A leucine on one of the target's strands is the landmark of this site: the starting binder touches its side chain and hydrogen-bonds to its backbone. Beside the strand lie a helix, bearing both greasy and charged side chains, and a loop with a valine. The target is a NUDIX domain-containing protein from Niallia taxi, possibly just one domain of it. The binder is a 112-residue nanobody, with three binding loops, CDR1 to CDR3, on a supporting framework.

Target sequence: MNEVFGEKVTNSHYCYRKDVYAVTLLEGKVMTVLNSHGHYFLPGGGVEVGESNLDCLAREVLEETGYTLEKAKYIGNASNYFTSLKNNPIHNDGYFYLTSIGECVQNPMETEYCMEWVDVKKSLSLLIHSHHVWAVKKAALKNL

Starting design: EVQLVESGGGLVQAGGSLRLSCVASGITLSRRQLAWYRQPPGNERDWVATIIRGVTSYADSVKGRFTVSRDNAKNTLYLQMNSLEPEDTATYYCWDLSEQIWGQGTLVTVSS

This is the structural model for those sequences.
């Protein structure tokens, strides 16, 4: 079942984005990325033309954290409606995967993000997007 | 429909070389995260090498001796194995992250 978060403003023109995200759990922590504004996100990003979900996920995790993936299991789809910092209405259509990371093979290419392992319980209050919180809860509580 | 087929295995003396191939059908290998694994007789499957876009990485036990590469025109993943040791004896498998599928494997036997 598709979950929807945020408040959709009637008659607003939302910019649609299909994103994929990794929920990587290890020893009671979840892998996050922290931007320069102090916002926590799950690793991930927008799917490019001609790119499958898992090709995108592998690329985004590599770019943001420097790690490869070993496994990915689809855990669900959830949308988040929000207004960006530039007042743009966004419909983030997120596809979430429970992942295991492989090797660190390079420094992250995204200089704006810092990868951080965050305690799962703390992440629920730190992650800025509601559908990221939902995905962590789903992965952690169900032991998927 | 989607298949990975390994070839190039065989019997080789220690110090020798082999090149393994993994030909894909039903998918295009470009831009994918692809890997080689091996399963020594009576043991679990071990990671050998990974390629994602132009970035490669290797297990410590094969670093400097093995090279992974991809030929997009032939839709083929390669593993060049040099300076082979008896400990390299295993069935070698290719793996595609996006489909999460294995090939059937190709046996490499390195005699002393």
């Amino acid at each position: 079942m598709n979950e929807v978060f945020g408040e959709k403003v009637t008659n607003s023109h939302y910019c649609y984005r299909k994103d994929v995200y990794a929920v990587t759990l290890l020893e009671g922590k979840v892998m996050t990325v922290l931007n320069s504004h102090g916002h926590y996100f799950l690793p991930g990003g927008g799917v490019e033309v001609g790119e499958s979900n898992l090709d995108c996920l592998a690329r985004e995790v590599l770019e943001e954290t420097g790690y490869t993936l070993e496994k990915a299991k689809y855990i669900g789809n959830a949308s988040n409606y929000f207004t960006s910092l530039k007042n743009n209405p966004i419909h983030n259509d997120g596809y979430f995967y429970l992942t295991s990371i492989g090797e660190c093979v390079q420094n992250p290419m995204e200089t704006e993000y810092c990868m951080e392992w965050v305690d799962v319980k703390k992440s629920l209050s730190l992650l800025i997007h509601s559908h990221h919180v939902w995905a962590v809860k789903k992965a952690a509580l169900k032991n998927l | 429909e989607v298949q990975l087929v390994e070839s190039g295995g065989g019997l080789v003396q220690a110090g020798g070389s082999l090149r393994l191939s993994c030909v894909a059908s039903g998918i295009t290998l470009s831009r994918r995260q692809l890997a080689w694994y091996r399963q020594p007789p009576g043991n679990e499957r071990d990671w050998v090498a990974t390629i994602i876009r132009g970035v490669t990485s290797y297990a410590d036990s094969v670093k400097g001796r093995f090279t992974v590469s991809r030929d997009n025109a032939k839709n083929t993943l390669y593993l060049q194995m040099n300076s082979l040791e008896p400990e390299d004896t295993a069935t070698y498998y290719c793996w595609d992250l996006s489909e999460q599928i294995w090939g059937q494997g190709t046996l490499v036997t390195v005699s002393s």

All structures and binding changes here come from a computer model that assesses predicted interfaces, and none is measured. Residues are numbered sequentially along each chain, not by an antibody scheme. Each mutant carries one substitution in the binder and is compared with the best design so far, initially the starting design.

## Mutant 1: position 57

Problem: What does Ser57→Trp do in the binder's CDR2?

Solution: The mutant is predicted to bind far worse. Ser57 rests against target Val105, but with tryptophan the model cannot place the binder reliably. The large double ring probably needs more room than this spot offers.

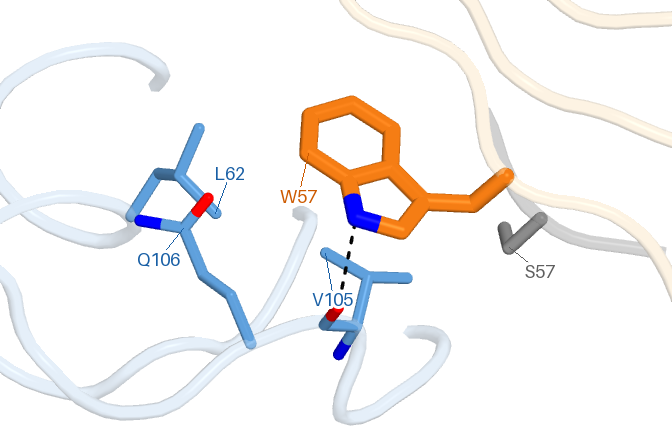
Ser57→Trp near target Leu62, Val105 and Gln106, with the old side chain gray, the new one orange and target residues blue. The close-ups each come from a single predicted structure, whose polar contacts are dashed; a bond that most other predictions lack is treated as absent in the text.

## Mutant 2: position 95

Problem: How does Trp95→Lys fare in CDR3?

Solution: Predicted binding is far worse. Trp95 only grazes target Leu69 and Glu70. Lysine could in principle pair with the glutamate, yet no trustworthy complex emerges. The tryptophan may matter more for supporting the binder's own loop than for touching the target.

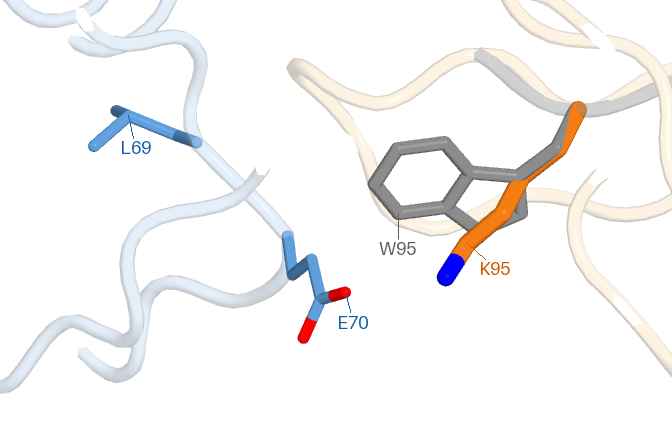
Trp95→Lys laid onto the earlier design's pose, beside target Leu69 and Glu70.

## Mutant 3: position 52

Problem: What follows from Ile52→Trp in CDR2?

Solution: This mutant is expected to bind far worse. Ile52 nestles against Ala58 and Leu62 on the target's helix, and with tryptophan the binding arrangement becomes uncertain. Both side chains are hydrophobic, so the likely difficulty is size and shape.

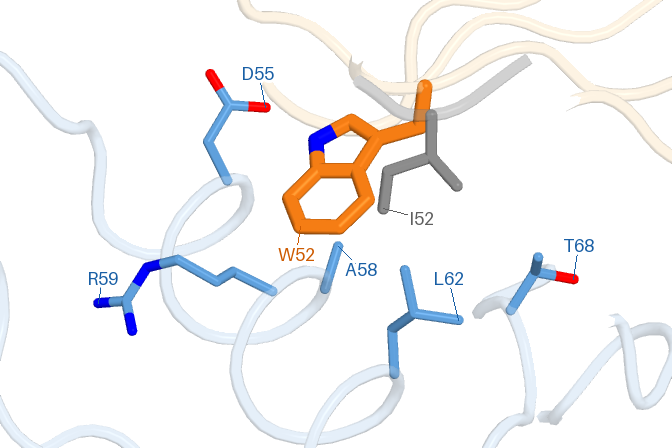
Ile52→Trp with target Asp55, Ala58, Arg59, Leu62 and Thr68.

## Mutant 4: position 98

Problem: What is the effect of Ser98→Arg in CDR3?

Solution: Predicted binding is about the same. Ser98 hydrogen-bonds to both the side chain and backbone of target Asp55. Arginine instead forms a salt bridge with Asp55 and lies against target Ser52, hydrogen-bonding to it. Binder Arg31 also gains a hydrogen bond to the backbone of target Gly50. The new polar contacts seem only to replace the old ones, and serine stays.

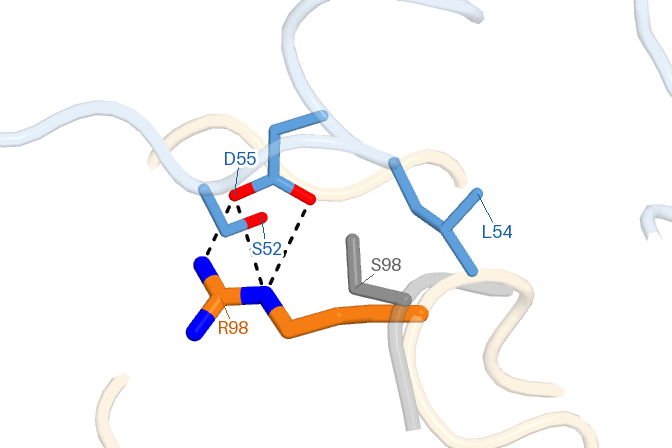
Ser98→Arg beside target Ser52, Leu54 and Asp55.

## Mutant 5: position 100

Problem: How does the binder respond to Gln100→Arg in CDR3?

Solution: It is predicted to bind far worse. Gln100 touches target Leu54 and hydrogen-bonds to the backbone of target Ala72, whereas the arginine mutant finds no dependable placement. A longer, positive side chain may fit poorly here, especially with target Lys71 and Lys73 nearby.

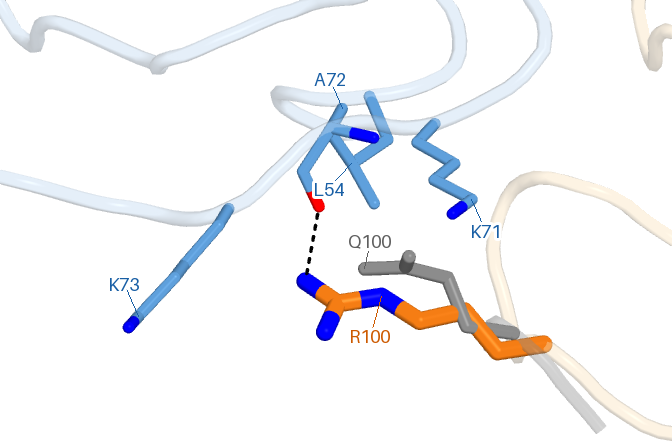
Gln100→Arg among target Leu54, Lys71, Ala72 and Lys73.

## Mutant 6: position 50

Problem: What happens with Thr50→Ile in CDR2?

Solution: The model predicts far worse binding. Thr50 makes only glancing contact with target Thr68, and isoleucine leaves the complex poorly defined. So light a contact does not explain the loss, though the binder may need threonine's hydroxyl or smaller size.

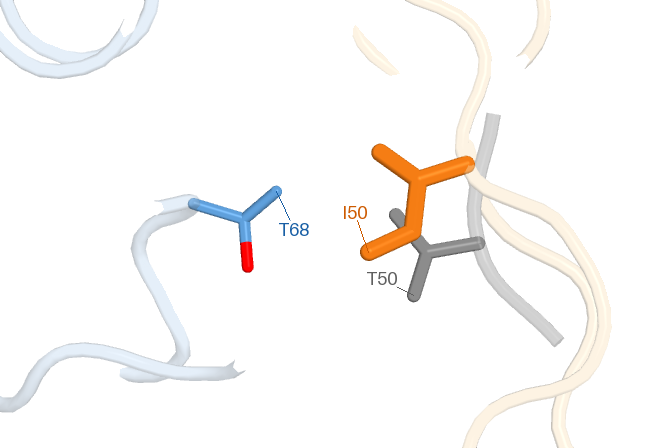
Thr50→Ile next to target Thr68.

## Mutant 7: position 52

Problem: What does Ile52→Gln do in CDR2?

Solution: Binding is computed to be far worse. Isoleucine's contacts with target Ala58 and Leu62 have no reliable counterpart, since the model cannot settle on a complex. A polar amide is a poor partner for these greasy side chains. Taken with the tryptophan result, this suggests a need for a hydrophobic residue of moderate size.

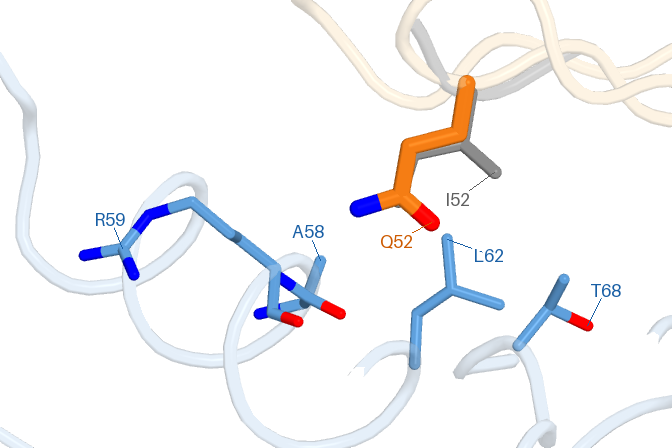
Ile52→Gln with target Ala58, Arg59, Leu62 and Thr68.

## Mutant 8: position 57

Problem: How does Ser57→Phe fare in CDR2?

Solution: The mutant is predicted to bind worse. Where serine meets target Val105, phenylalanine also reaches Leu62 and Gln106. Elsewhere, binder Gln33 gains contact with target Ala58, binder Trp47 meets target Val105, and binder Arg53 forms a salt bridge with target Glu48.

However, binder Val55 loses target Val105, and binder Gln100 loses target Leu54. The ring appears to fit only by shifting the interface, at a cost its new contacts do not repay.

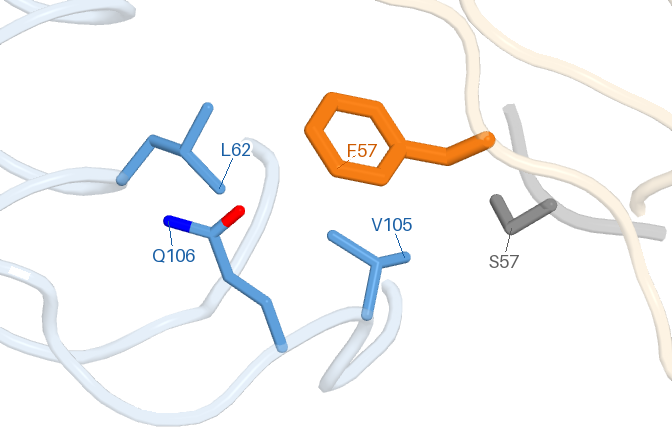
Ser57→Phe against target Leu62, Val105 and Gln106.

## Mutant 9: position 98

Problem: What comes of Ser98→Tyr in CDR3?

Solution: Far worse binding is predicted. Serine's hydrogen bonds to target Asp55 give way to a complex too uncertain to interpret. Length alone is an unlikely cause, since arginine is tolerated. More plausibly, the rigid ring cannot bring its hydroxyl to the aspartate.

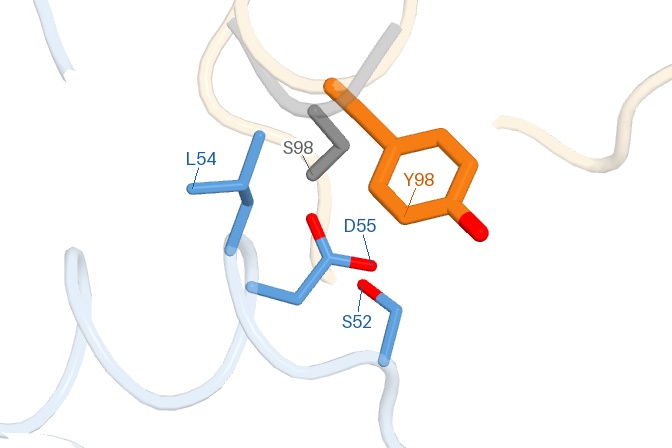
Ser98→Tyr beside target Ser52, Leu54 and Asp55.

## Mutant 10: position 95

Problem: What is the effect of Trp95→His in CDR3?

Solution: This mutant, too, is predicted to bind far worse. Tryptophan just brushes target Leu69 and Glu70, yet histidine yields no convincing arrangement. A smaller, more polar ring apparently cannot supply the support that tryptophan's broad surface may give.

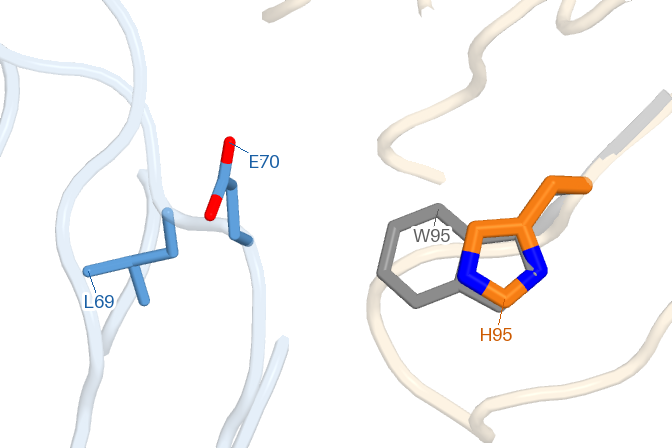
Trp95→His laid onto the earlier design's pose, near target Leu69 and Glu70.

## Mutant 11: position 32

Problem: How does the charge reversal Arg32→Asp play out in CDR1?

Solution: The binder is expected to bind worse. Arg32 sits at the edge of contact with target Asp55, and the substitution puts a negative charge close to that acidic side chain. Repulsion is the likely cause.

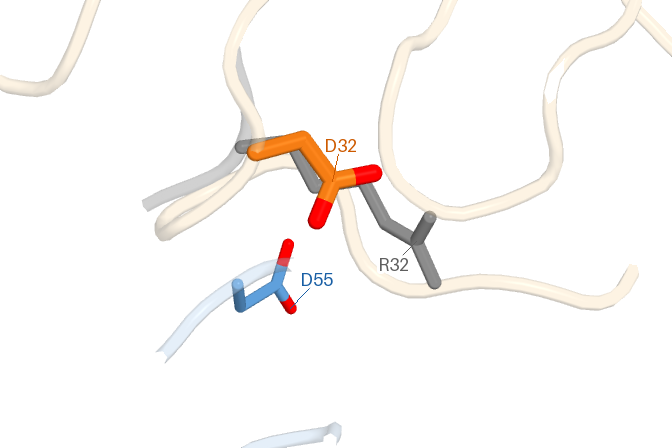
Arg32→Asp near target Asp55.

## Mutant 12: position 97

Problem: What does Leu97→Ile do in CDR3?

Solution: Predicted binding is worse. Leucine lies against target Leu69, and isoleucine keeps that contact while adding target Lys71. Binder Arg32 gains a salt bridge with target Asp55, and binder Thr50 settles against target Thr68. These gains do not explain the decline, though isoleucine's branch near the backbone may suit the spot less well.

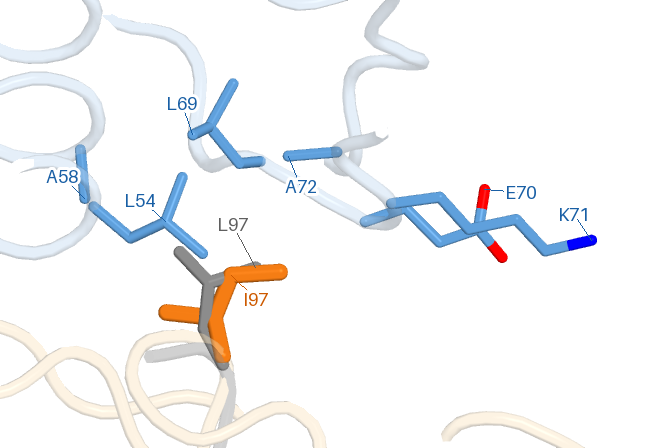
Leu97→Ile with target Leu54, Ala58, Leu69, Glu70, Lys71 and Ala72.

## Mutant 13: position 57

Problem: What follows from Ser57→Ala in CDR2?

Solution: The mutant is predicted to bind better. Alanine touches target Val105 just as serine does, while binder Gln100 loses its contact with target Leu54. The contacts alone do not explain the gain. Removing the hydroxyl plausibly gives the valine a nonpolar neighbor without the bulk of a ring. Ala57 is carried forward in the best design so far.

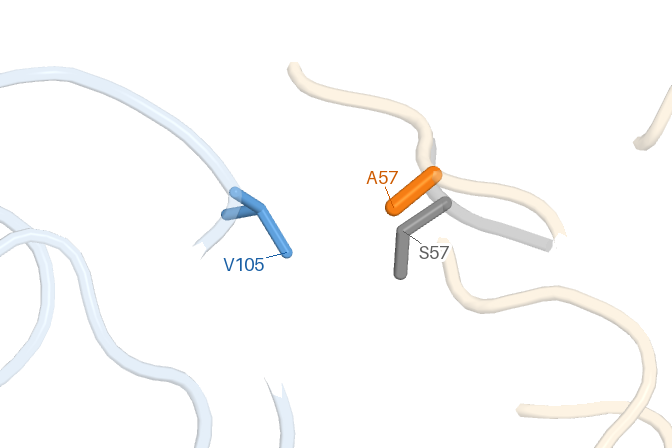
Ser57→Ala beside target Val105.

## Mutant 14: position 97

Problem: With Ala57 in place, how does Leu97→Ala fare in CDR3?

Solution: It is predicted to bind worse. Leucine's contact with target Leu69 dwindles to a faint touch on Leu54 and Leu69. Binder Gln33 moves against Leu69, binder Arg32 forms a salt bridge with target Asp55, and binder Tyr37 hydrogen-bonds to target Glu70. These additions apparently cannot make up for the lost hydrophobic surface.

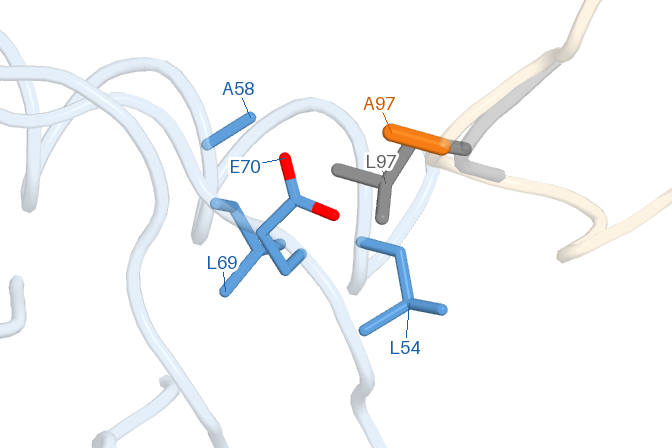
Leu97→Ala with target Leu54, Ala58, Leu69 and Glu70.

## Mutant 15: position 98

Problem: What does Ser98→Tyr do now that the binder carries Ala57?

Solution: Once again, predicted binding is far worse. Serine hydrogen-bonds to target Asp55 in this design too, and tyrosine leaves the binder's position in doubt. The same result in both settings points to a local mismatch with the ring.

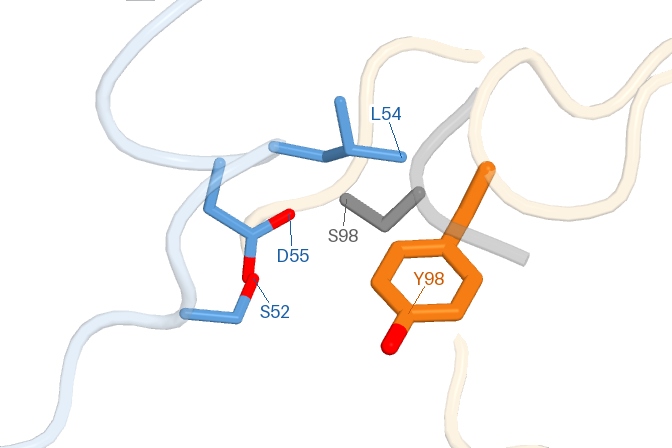
Ser98→Tyr near target Ser52, Leu54 and Asp55.

## Mutant 16: position 95

Problem: How does the binder respond to Trp95→Arg in CDR3?

Solution: The model expects it to bind worse. Tryptophan only skims target Glu70, whereas arginine forms a salt bridge with it and hydrogen-bonds to its backbone. Binder Tyr37 gains a hydrogen bond to Glu70 as well. As with lysine and histidine, losing tryptophan's hydrophobic bulk seems to cost more than a polar group returns.

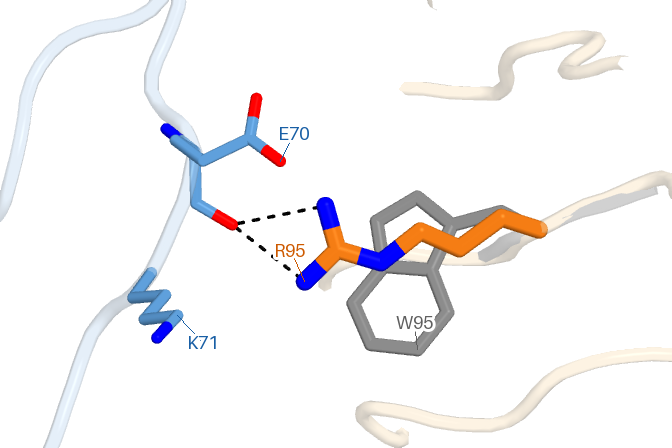
Trp95→Arg beside target Glu70 and Lys71.

## Mutant 17: position 97

Problem: What comes of Leu97→Phe in CDR3?

Solution: This mutant is predicted to bind better. Leucine meets target Leu69, while phenylalanine spreads across Leu54, Ala58, Leu69, Glu70 and Ala72. The ring seems to fill a largely hydrophobic hollow between the target's helix and strand, which the smaller side chains leave partly empty.

Binder Arg32 gains a salt bridge with target Asp55, and binder Tyr37 and Gln100 hydrogen-bond to target Glu70, the latter to its backbone. The Arg32 and Tyr37 contacts also appear with Leu97→Ala, so they are unlikely to explain the gain alone. Phe97 joins Ala57 in the best design so far.

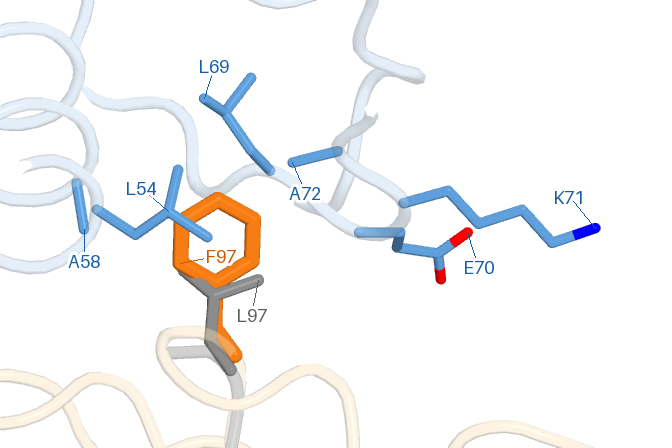
Leu97→Phe among target Leu54, Ala58, Leu69, Glu70, Lys71 and Ala72.

## Mutant 18: position 57

Problem: What is the effect of Ala57→Glu in CDR2?

Solution: Binding is predicted to be far worse. Alanine sits against target Val105, and glutamate produces no credible complex. A longer, charged side chain probably suits this tight, nonpolar spot poorly, so alanine stays.

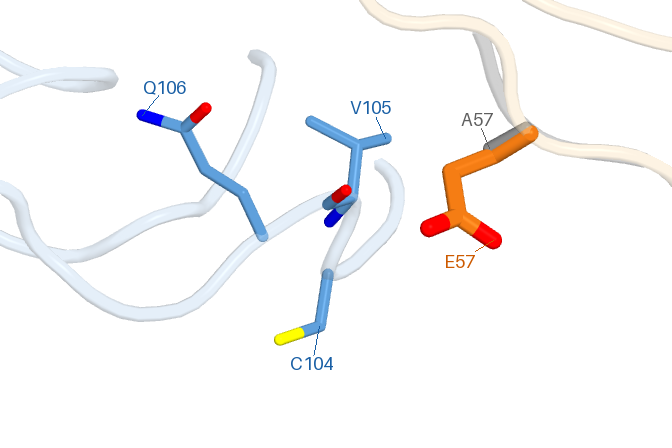
Ala57→Glu laid onto the earlier design's pose, near target Cys104, Val105 and Gln106.

## What the target wants

The best design overall carries Ser57→Ala and Leu97→Phe. It is predicted to bind far better than the starting design, and its interface is modelled with confidence.

Final design: EVQLVESGGGLVQAGGSLRLSCVASGITLSRRQLAWYRQPPGNERDWVATIIRGVTAYADSVKGRFTVSRDNAKNTLYLQMNSLEPEDTATYYCWDFSEQIWGQGTLVTVSS

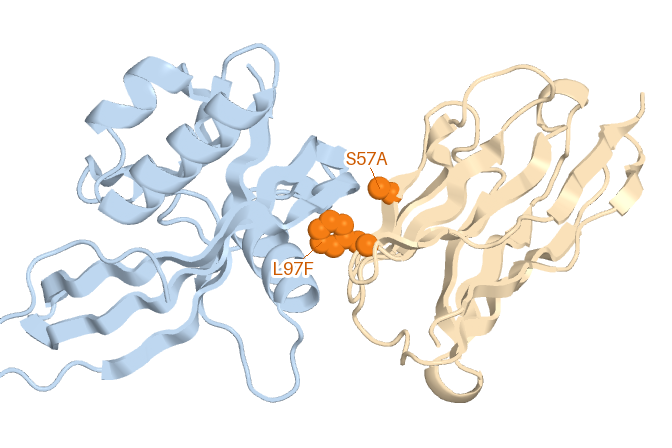
The whole final complex, with the target pale blue, the binder pale orange and the side chains that differ from the start as orange spheres.

The predictions favor hydrophobic side chains sized to their surroundings. Binder position 97 does best with phenylalanine, spanning target Leu54, Ala58 and Leu69. Position 52 favors the mid-sized isoleucine against target Ala58 and Leu62, and position 57 favors the small alanine against target Val105.

Around these, the predictions favor well-placed polar groups. Target Asp55 pairs with binder Arg32 and with a hydrogen-bond donor at position 98, either serine or the flexible arginine. Binder Gln100 bonds to the backbone of target Glu70 and Ala72. Binder Gln33 bonds to the backbone of target Leu69, and binder Tyr37 to Glu70, though neither is tested by substitution. Trp95 and Thr50 are worth keeping in the binder despite their slight contact with the target.

The predictions disfavor rings or glutamate at binder position 57, tryptophan or glutamine at 52, alanine or isoleucine at 97, tyrosine at 98, arginine at 100 and a negative charge at 32. On this surface, extra contacts or a new salt bridge do not by themselves improve predicted binding, and the fit of each side chain appears to matter more.